The target is a DUF1657 domain-containing protein from Bacillaceae.

Target sequence: MTVFANVQGTLANMKAIQAELSRYAQVSTDEKAKAIFHDCMIETIDIIDELQQRIEFMKAEELQYRKS

Starting binder sequence: NLEEALEERKEIVEEAEEKLEEAEALAEEFPGSTTLRHFVTFARLLVLALKNAPLGMVRGTAAVFRAFIANLETVYNNLKSEHQ

In silico complex, binder last:
Amino acid sequence: MTVFANVQGTLANMKAIQAELSRYAQVSTDEKAKAIFHDCMIETIDIIDELQQRIEFMKAEELQYRKS
Amino acid sequence: NLEEALEERKEIVEEAEEKLEEAEALAEEFPGSTTLRHFVTFARLLVLALKNAPLGMVRGTAAVFRAFIANLETVYNNLKSEHQ
Repeated sequence: MTVFANVQGTLANMKAIQAELSRYAQVSTDEKAKAIFHDCMIETIDIIDELQQRIEFMKAEELQYRKS
Repeated sequence: NLEEALEERKEIVEEAEEKLEEAEALAEEFPGSTTLRHFVTFARLLVLALKNAPLGMVRGTAAVFRAFIANLETVYNNLKSEHQ
């Protein structure tokens, strides 16, 4: 499995994780737990952004050298 | 059933703390990597979530943690091959 494919898979996994954490934050009745799940969800935003930027960089690089 | 759920959380947390320590060591090999730093920060938050989650959510949160650690290892391995 290529590095590019691994990063794409990681991005997809992080989006699924973000959705689960958002749901846990929404449905939890414990205020401390809600805050922690919300903080987890917020941290995924930075991770997803960095992964997306890396994917766009690799796409541009691959198109220049390999066309595929 | 309450006693079993509390013991299960304790075991899950202990395993997660071991994996977090390993992840922190991996991140120390590339201290300039903002991606690994964010991944470790997120792993720390997930361990905190495991400690504080309603018992009904502990298994789901543990599954999220395990899936995430696999991705952290993937990011580390990619960085390692880029720096050789």

All structures and binding effects described here are computed predictions, not measurements.

## Design 1: Position 53

Problem: The binder's loop residue Ala53 rests against target Phe37. Should alanine 53 to leucine go into the affinity-maturation round?

Solution: No; it is predicted to undermine binding severely. No reliable bound structure emerges, perhaps because the space beside Phe37 is too tight for leucine. The starting binder remains the working design.

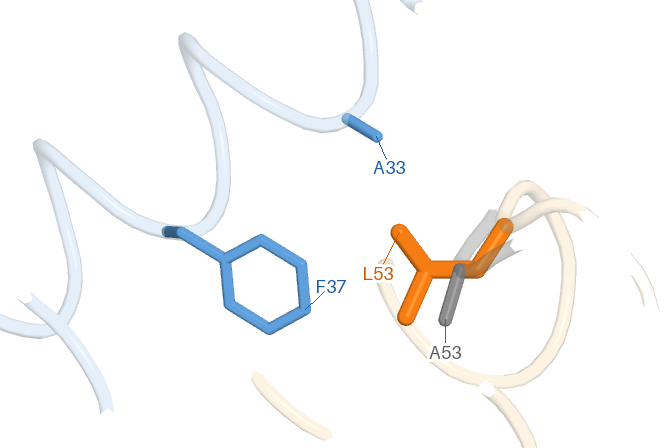
Alanine 53 to leucine near target Ala33 and Phe37, with the old side chain gray, the new one orange and target residues blue. Only one of the repeated predictions is pictured each time, with dashes for its possible hydrogen bonds; the text follows the consensus of the predictions, so the two can differ.

## Design 2: Positions 38 and 49

Problem: In binder helix 2, His38 grazes target Glu43, Ile47 and Glu50, while Ala49 meets target Phe37. How should histidine 38 to leucine plus alanine 49 to tyrosine rank against the working design?

Solution: Far below it in predicted binding, with no dependable placement on the target. Tyrosine may crowd Phe37, but either edit could be responsible.

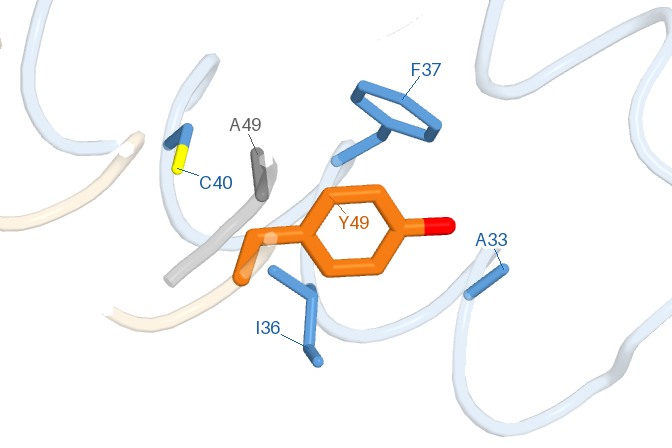
Alanine 49 to tyrosine, with target Ala33, Ile36, Phe37 and Cys40.

## Design 3: Position 39

Problem: Phe39, in binder helix 2, lies against target Thr10 and Ile47. By your best estimate, does phenylalanine 39 to leucine strengthen, weaken or preserve binding?

Solution: It weakens binding, by this prediction. Leucine keeps Ile47 but loses Thr10, suggesting that the ring's longer reach is useful.

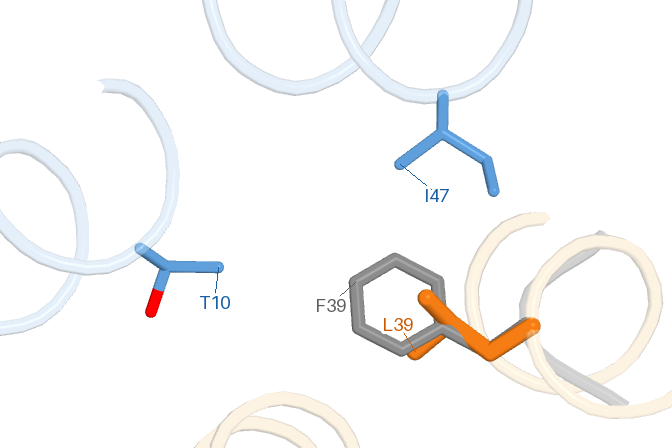
Phenylalanine 39 to leucine, with target Thr10 and Ile47.

## Design 4: Position 82

Problem: Glu82, in binder helix 3, forms a salt bridge with target Arg54. Imagine changing only glutamate 82 to arginine. How would affinity compare?

Solution: Predicted affinity is much lower, and the bound arrangement becomes uncertain. The edit probably replaces attraction to Arg54 with repulsion between positive charges.

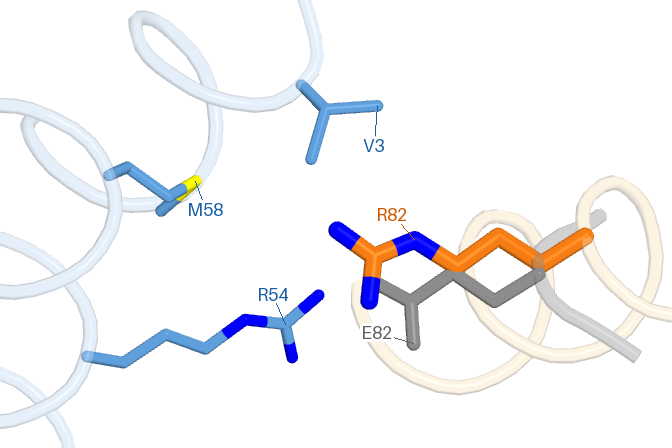
Glutamate 82 to arginine, overlaid on the earlier pose, with target Val3, Arg54 and Met58.

## Design 5: Positions 42 and 61

Problem: Phe42, in binder helix 2, nestles among target Met14, Ile17, Leu21, Cys40, Glu43, Thr44 and Ile47. Thr61, in binder helix 3, brushes target Tyr24 and Phe37. Should phenylalanine 42 to arginine plus threonine 61 to valine enter affinity maturation?

Solution: No; modelled binding suffers greatly, and no convincing complex forms. Burying arginine's charge in a largely nonpolar patch is a plausible cause, though the edits are not tested separately.

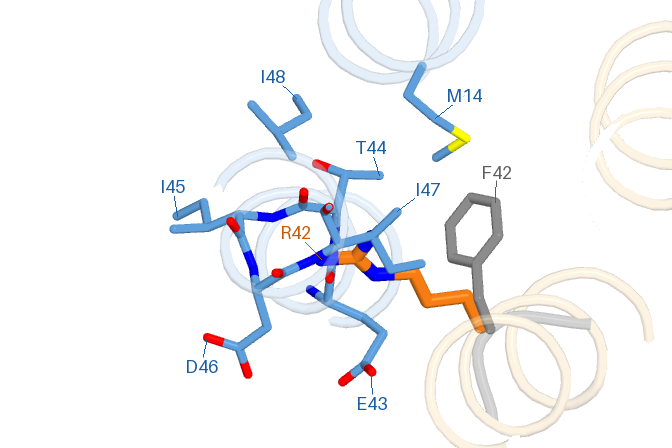
Phenylalanine 42 to arginine, overlaid on the earlier pose, with target residues including Met14, Glu43, Thr44 and Ile47.

## Design 6: Position 82

Problem: The working design still pairs its Glu82 with target Arg54. Where should a variant changing glutamate 82 to glutamine rank?

Solution: Far below the working design in predicted binding. Gln82 only skims target Val3, and the binder shifts. Its Thr35 loses hydrogen bonds to target Glu50, its Phe39 trades target Ile47 for Met14, and its Pro54 meets target Phe37. Glutamine is similar in size to glutamate but neutral, so the negative charge appears to anchor this end.

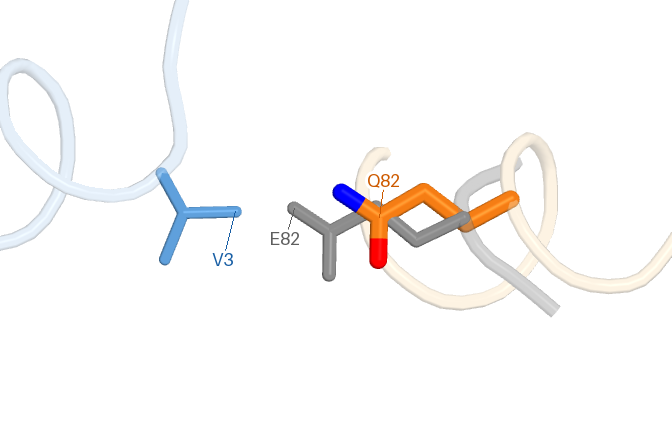
Glutamate 82 to glutamine near target Val3, with the old binder overlaid on the new pose.

## Design 7: Position 71

Problem: Asn71, in binder helix 3, touches target Thr10 and hydrogen-bonds to target Asn13. Would you expect asparagine 71 to glutamine to strengthen, weaken or preserve binding?

Solution: It strengthens binding, by this prediction. Gln71 touches both residues and hydrogen-bonds to Thr10, while binder Leu46 gains contact with target Leu21. The extra methylene may position the amide better in this setting. The edit joins the working design.

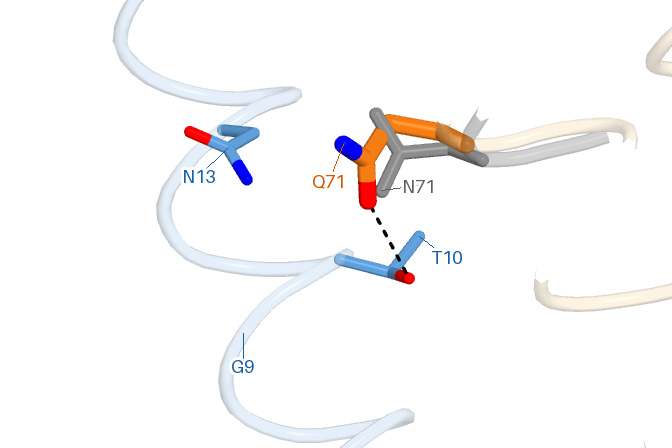
Asparagine 71 to glutamine, with target Gly9, Thr10 and Asn13.

## Design 8: Position 52

Problem: Asn52, in binder helix 2, touches target Lys32 and Ile36 and hydrogen-bonds to the lysine. Suppose the only edit is asparagine 52 to glutamate. How would affinity compare?

Solution: Computed affinity is lower, although Glu52 keeps both neighbours and forms a salt bridge with Lys32. Contacts elsewhere are both gained and lost, with binder Phe39, Leu46 and Met57 leaving target Thr10, Leu21 and Val27, respectively. The new charge pair may not repay that rearrangement.

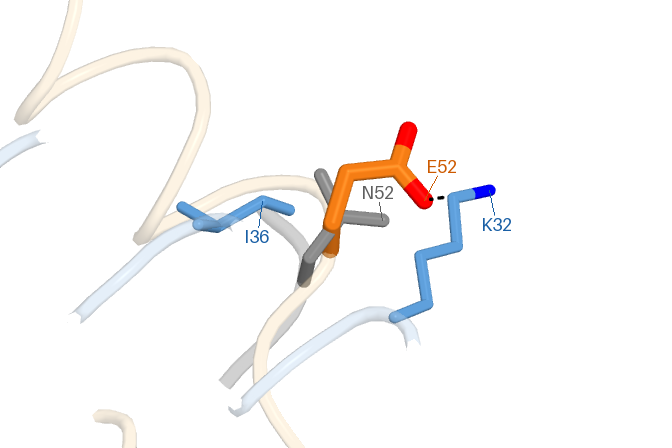
Asparagine 52 to glutamate, with target Lys32 and Ile36.

## Design 9: Position 48

Problem: Leu48, in binder helix 2, leans on target Ile36. Does leucine 48 to methionine belong in the affinity-maturation round?

Solution: No; it is expected to undermine binding. Met48 finds no lasting partner, and binder Leu46 loses target Leu21. Branched leucine probably sits more firmly against Ile36 than flexible methionine does.

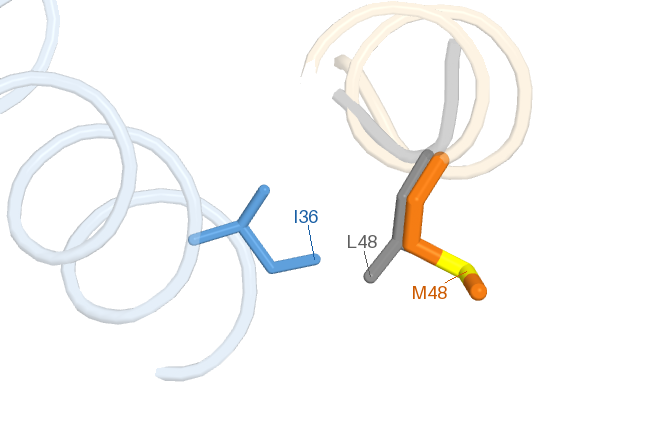
Leucine 48 to methionine, with target Ile36.

## Design 10: Position 71

Problem: Binder Gln71 hydrogen-bonds to target Thr10 and touches target Asn13. How should glutamine 71 to aspartate rank against the working design?

Solution: Far below it in predicted binding, with no trustworthy bound structure. Aspartate's charged side chain cannot donate a hydrogen bond and is costly to remove from water, which may explain the drop.

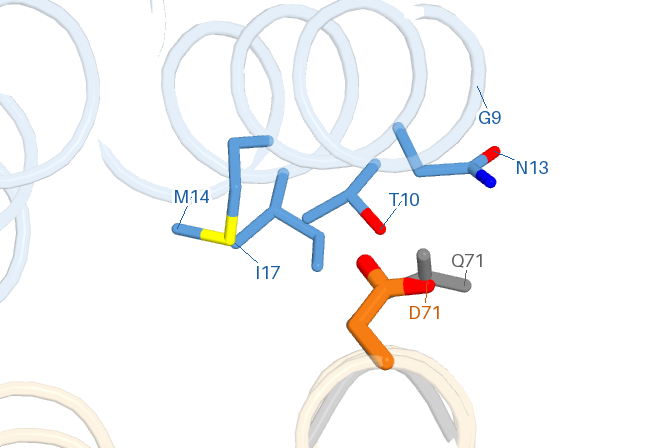
Glutamine 71 to aspartate, overlaid on the earlier pose, with target residues including Thr10, Asn13 and Met14.

## Design 11: Position 45

Problem: Leu45, in binder helix 2, contacts target Cys40 and Glu43. What is your estimate: does leucine 45 to asparagine strengthen, weaken or preserve binding?

Solution: It weakens modelled binding. Asn45 hydrogen-bonds to Glu43 but leaves Cys40. The binder's Gly60 backbone gains a hydrogen bond to target Tyr24, while its Leu48 and Val64 lose target Ile36 and Ile17. The added polar bonds apparently cannot replace the nonpolar packing.

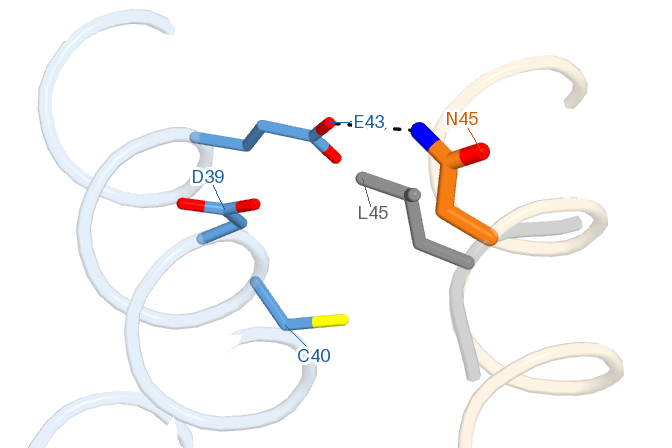
Leucine 45 to asparagine, with target Asp39, Cys40 and Glu43.

## Design 12: Position 68

Problem: Phe68, in binder helix 3, covers target Met14 and Ile17. Picture a binder differing only by phenylalanine 68 to serine. How would its affinity compare?

Solution: Predicted affinity is roughly unchanged. Ser68 hardly reaches Ile17, but binder Phe39, Thr41 and Ala53 pick up target Met14, Glu43 and Phe37, respectively, possibly offsetting losses here and elsewhere. The ring seems dispensable, though the working design stays as it is.

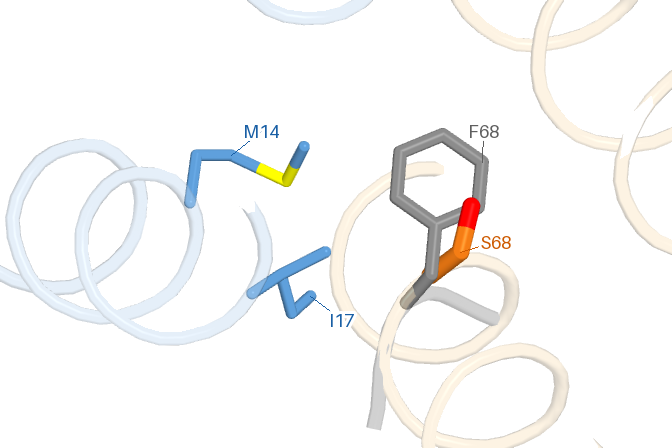
Phenylalanine 68 to serine, with target Met14 and Ile17.

## Design 13: Position 71

Problem: Binder Gln71 still sits against target Thr10 and Asn13, hydrogen-bonding to the threonine. Should glutamine 71 to leucine go into affinity maturation?

Solution: No; it is predicted to reduce binding. Leu71 touches target Thr10, Asn13 and Met14, but the hydrogen bond disappears and binder Phe39 loses Thr10. This polar patch seems to prefer a neutral amide to packing alone.

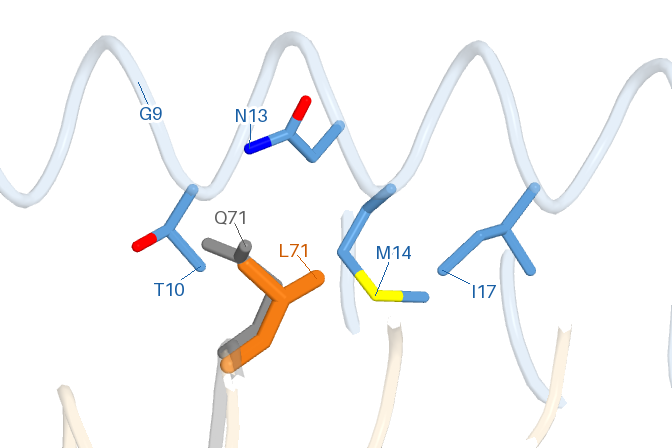
Glutamine 71 to leucine, with target residues including Thr10, Asn13 and Met14.

## Design 14: Position 42

Problem: Binder Phe42 now contacts target Ile17, Leu21, Cys40, Glu43, Thr44 and Ile47. How should phenylalanine 42 to leucine rank against the working design?

Solution: Above it in predicted binding. Leu42 keeps only Cys40, Glu43 and Ile47. Binder Phe39 moves from target Thr10 to Met14, and binder Thr41 and Ala53 gain target Glu43 and Phe37, while some other contacts lapse. A smaller nonpolar residue may let helix 2 settle better, although the contacts alone do not establish this. The edit is carried forward.

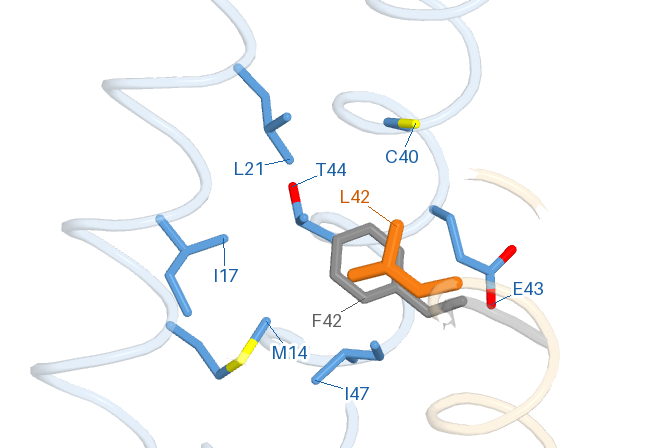
Phenylalanine 42 to leucine, with target residues including Ile17, Leu21, Cys40, Glu43 and Ile47.

## Design 15: Position 34

Problem: Thr34, in binder helix 2, hydrogen-bonds to target Glu50. Would you estimate that threonine 34 to serine strengthens, weakens or preserves binding?

Solution: It preserves binding, by this prediction. Serine keeps the bond, suggesting that the hydroxyl matters more than threonine's methyl group. Elsewhere, binder Asn78 loses a hydrogen bond to target Asn6. The working design retains threonine.

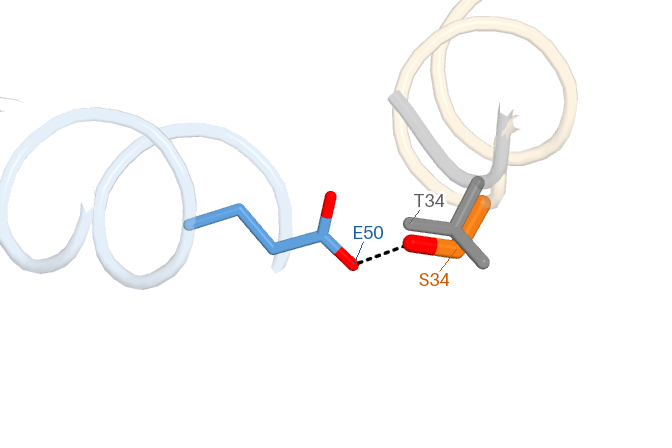
Threonine 34 to serine, with target Glu50.

## Design 16: Position 71

Problem: With Leu42 in the binder, its Gln71 hydrogen-bonds to target Asn13 and touches target Met14. Imagine reverting only glutamine 71 to asparagine. How would affinity compare?

Solution: Computed affinity is comparable. Asn71 keeps the Asn13 bond and touches target Thr10. Glutamine's earlier advantage apparently depends on the surrounding interface, since either amide serves here. Gln71 stays in the working design.

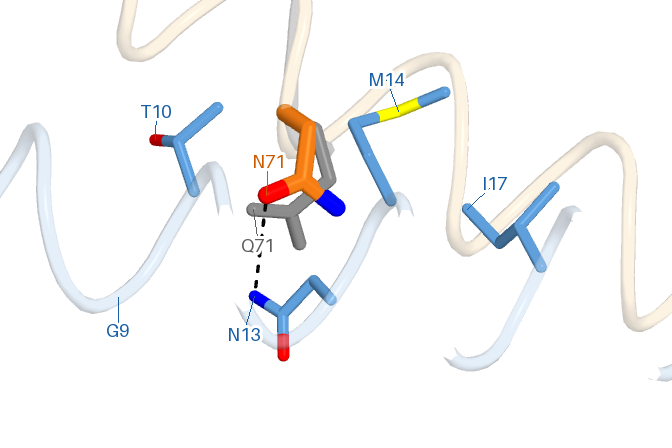
Glutamine 71 to asparagine, with target residues including Thr10, Asn13 and Met14.

## Design 17: Positions 64 and 68

Problem: In binder helix 3, Val64 touches target Leu21, and Phe68 touches target Met14, Ile17 and Ile47. Should valine 64 to isoleucine plus phenylalanine 68 to valine enter affinity maturation?

Solution: Yes; together they are predicted to boost binding. Ile64 spans target Glu20, Leu21 and Tyr24, while Val68 keeps Ile17. Binder Leu42 gains target Thr44, and the binder's Gly60 backbone loses its hydrogen bond to Tyr24. Redistributing bulk along the helix may improve the fit, but neither edit can be credited alone. Both join the working design.

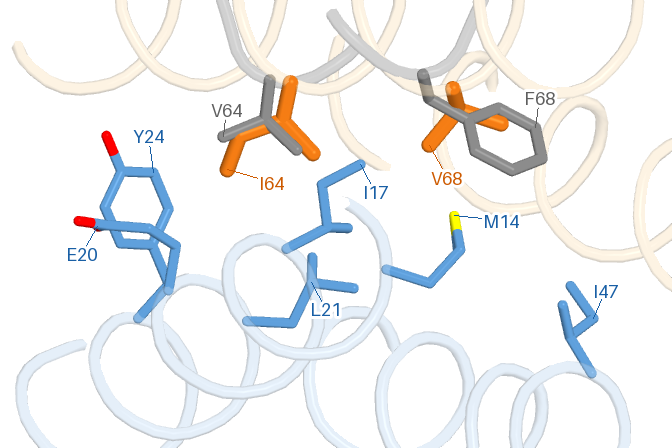
Valine 64 to isoleucine and phenylalanine 68 to valine, with target Met14, Ile17, Glu20, Leu21, Tyr24 and Ile47.

## Design 18: Position 67

Problem: Ala67, in binder helix 3, rests on target Ile17. Where should alanine 67 to serine rank against the working design?

Solution: Level with it in predicted binding. Ser67 still meets Ile17, and binder His38 gains a hydrogen bond to target Glu50. Either small side chain seems to fit, and alanine stays.

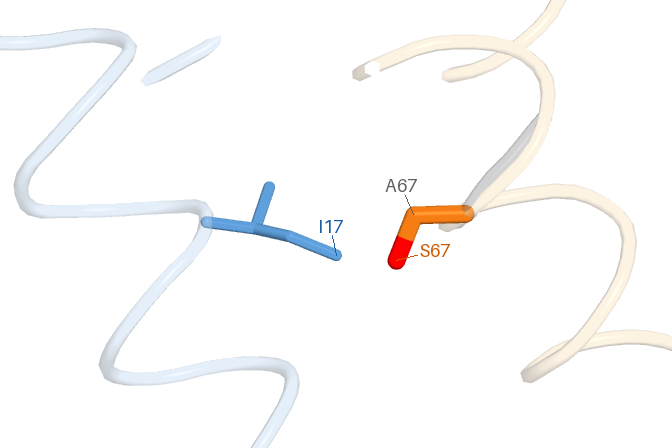
Alanine 67 to serine, with target Ile17.

## What the predictions favor

The best design overall combines asparagine 71 to glutamine, phenylalanine 42 to leucine, valine 64 to isoleucine and phenylalanine 68 to valine. Its predicted binding is far better than the starting binder's, and its interface is modelled with confidence.

Final binder sequence: NLEEALEERKEIVEEAEEKLEEAEALAEEFPGSTTLRHFVTLARLLVLALKNAPLGMVRGTAAIFRAVIAQLETVYNNLKSEHQ

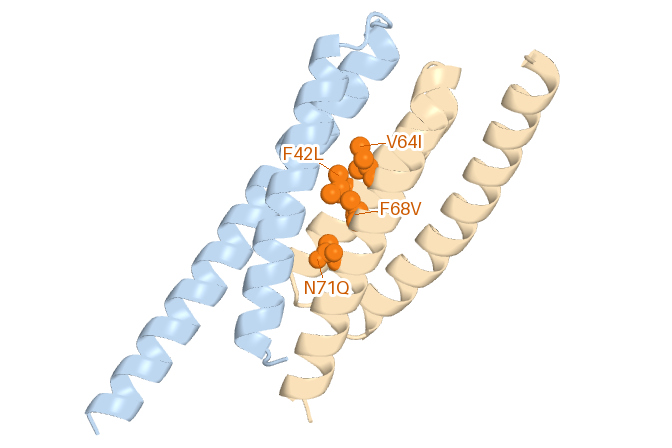
The final complex, with the target pale blue, the binder pale orange and side chains that differ from the start as orange spheres.

Along binder helix 2, the predictions favor nonpolar side chains of suitable size: Phe39 against target Met14 and Ile47, Leu42 and Leu45 around target Cys40, and Leu48 on target Ile36. Small residues suit binder positions 49 and 53 beside target Phe37, although position 49 is tested only alongside another edit. In binder helix 3, Ile64 and Val68 are favored as a pair over the target surface from Ile17 to Tyr24.

Around this core, the predictions favor glutamate at binder position 82 opposite target Arg54, neutral amides at binder positions 71 and 52 near target Asn13 and Lys32, respectively, and either threonine or serine at binder position 34 for target Glu50.

They disfavor neutralizing or reversing the binder's charge at 82, enlarging its Ala53 to leucine, and placing asparagine at 45, glutamate at 52, or aspartate or leucine at 71. A new hydrogen bond or salt bridge is not expected to help if it costs too much of the surrounding packing.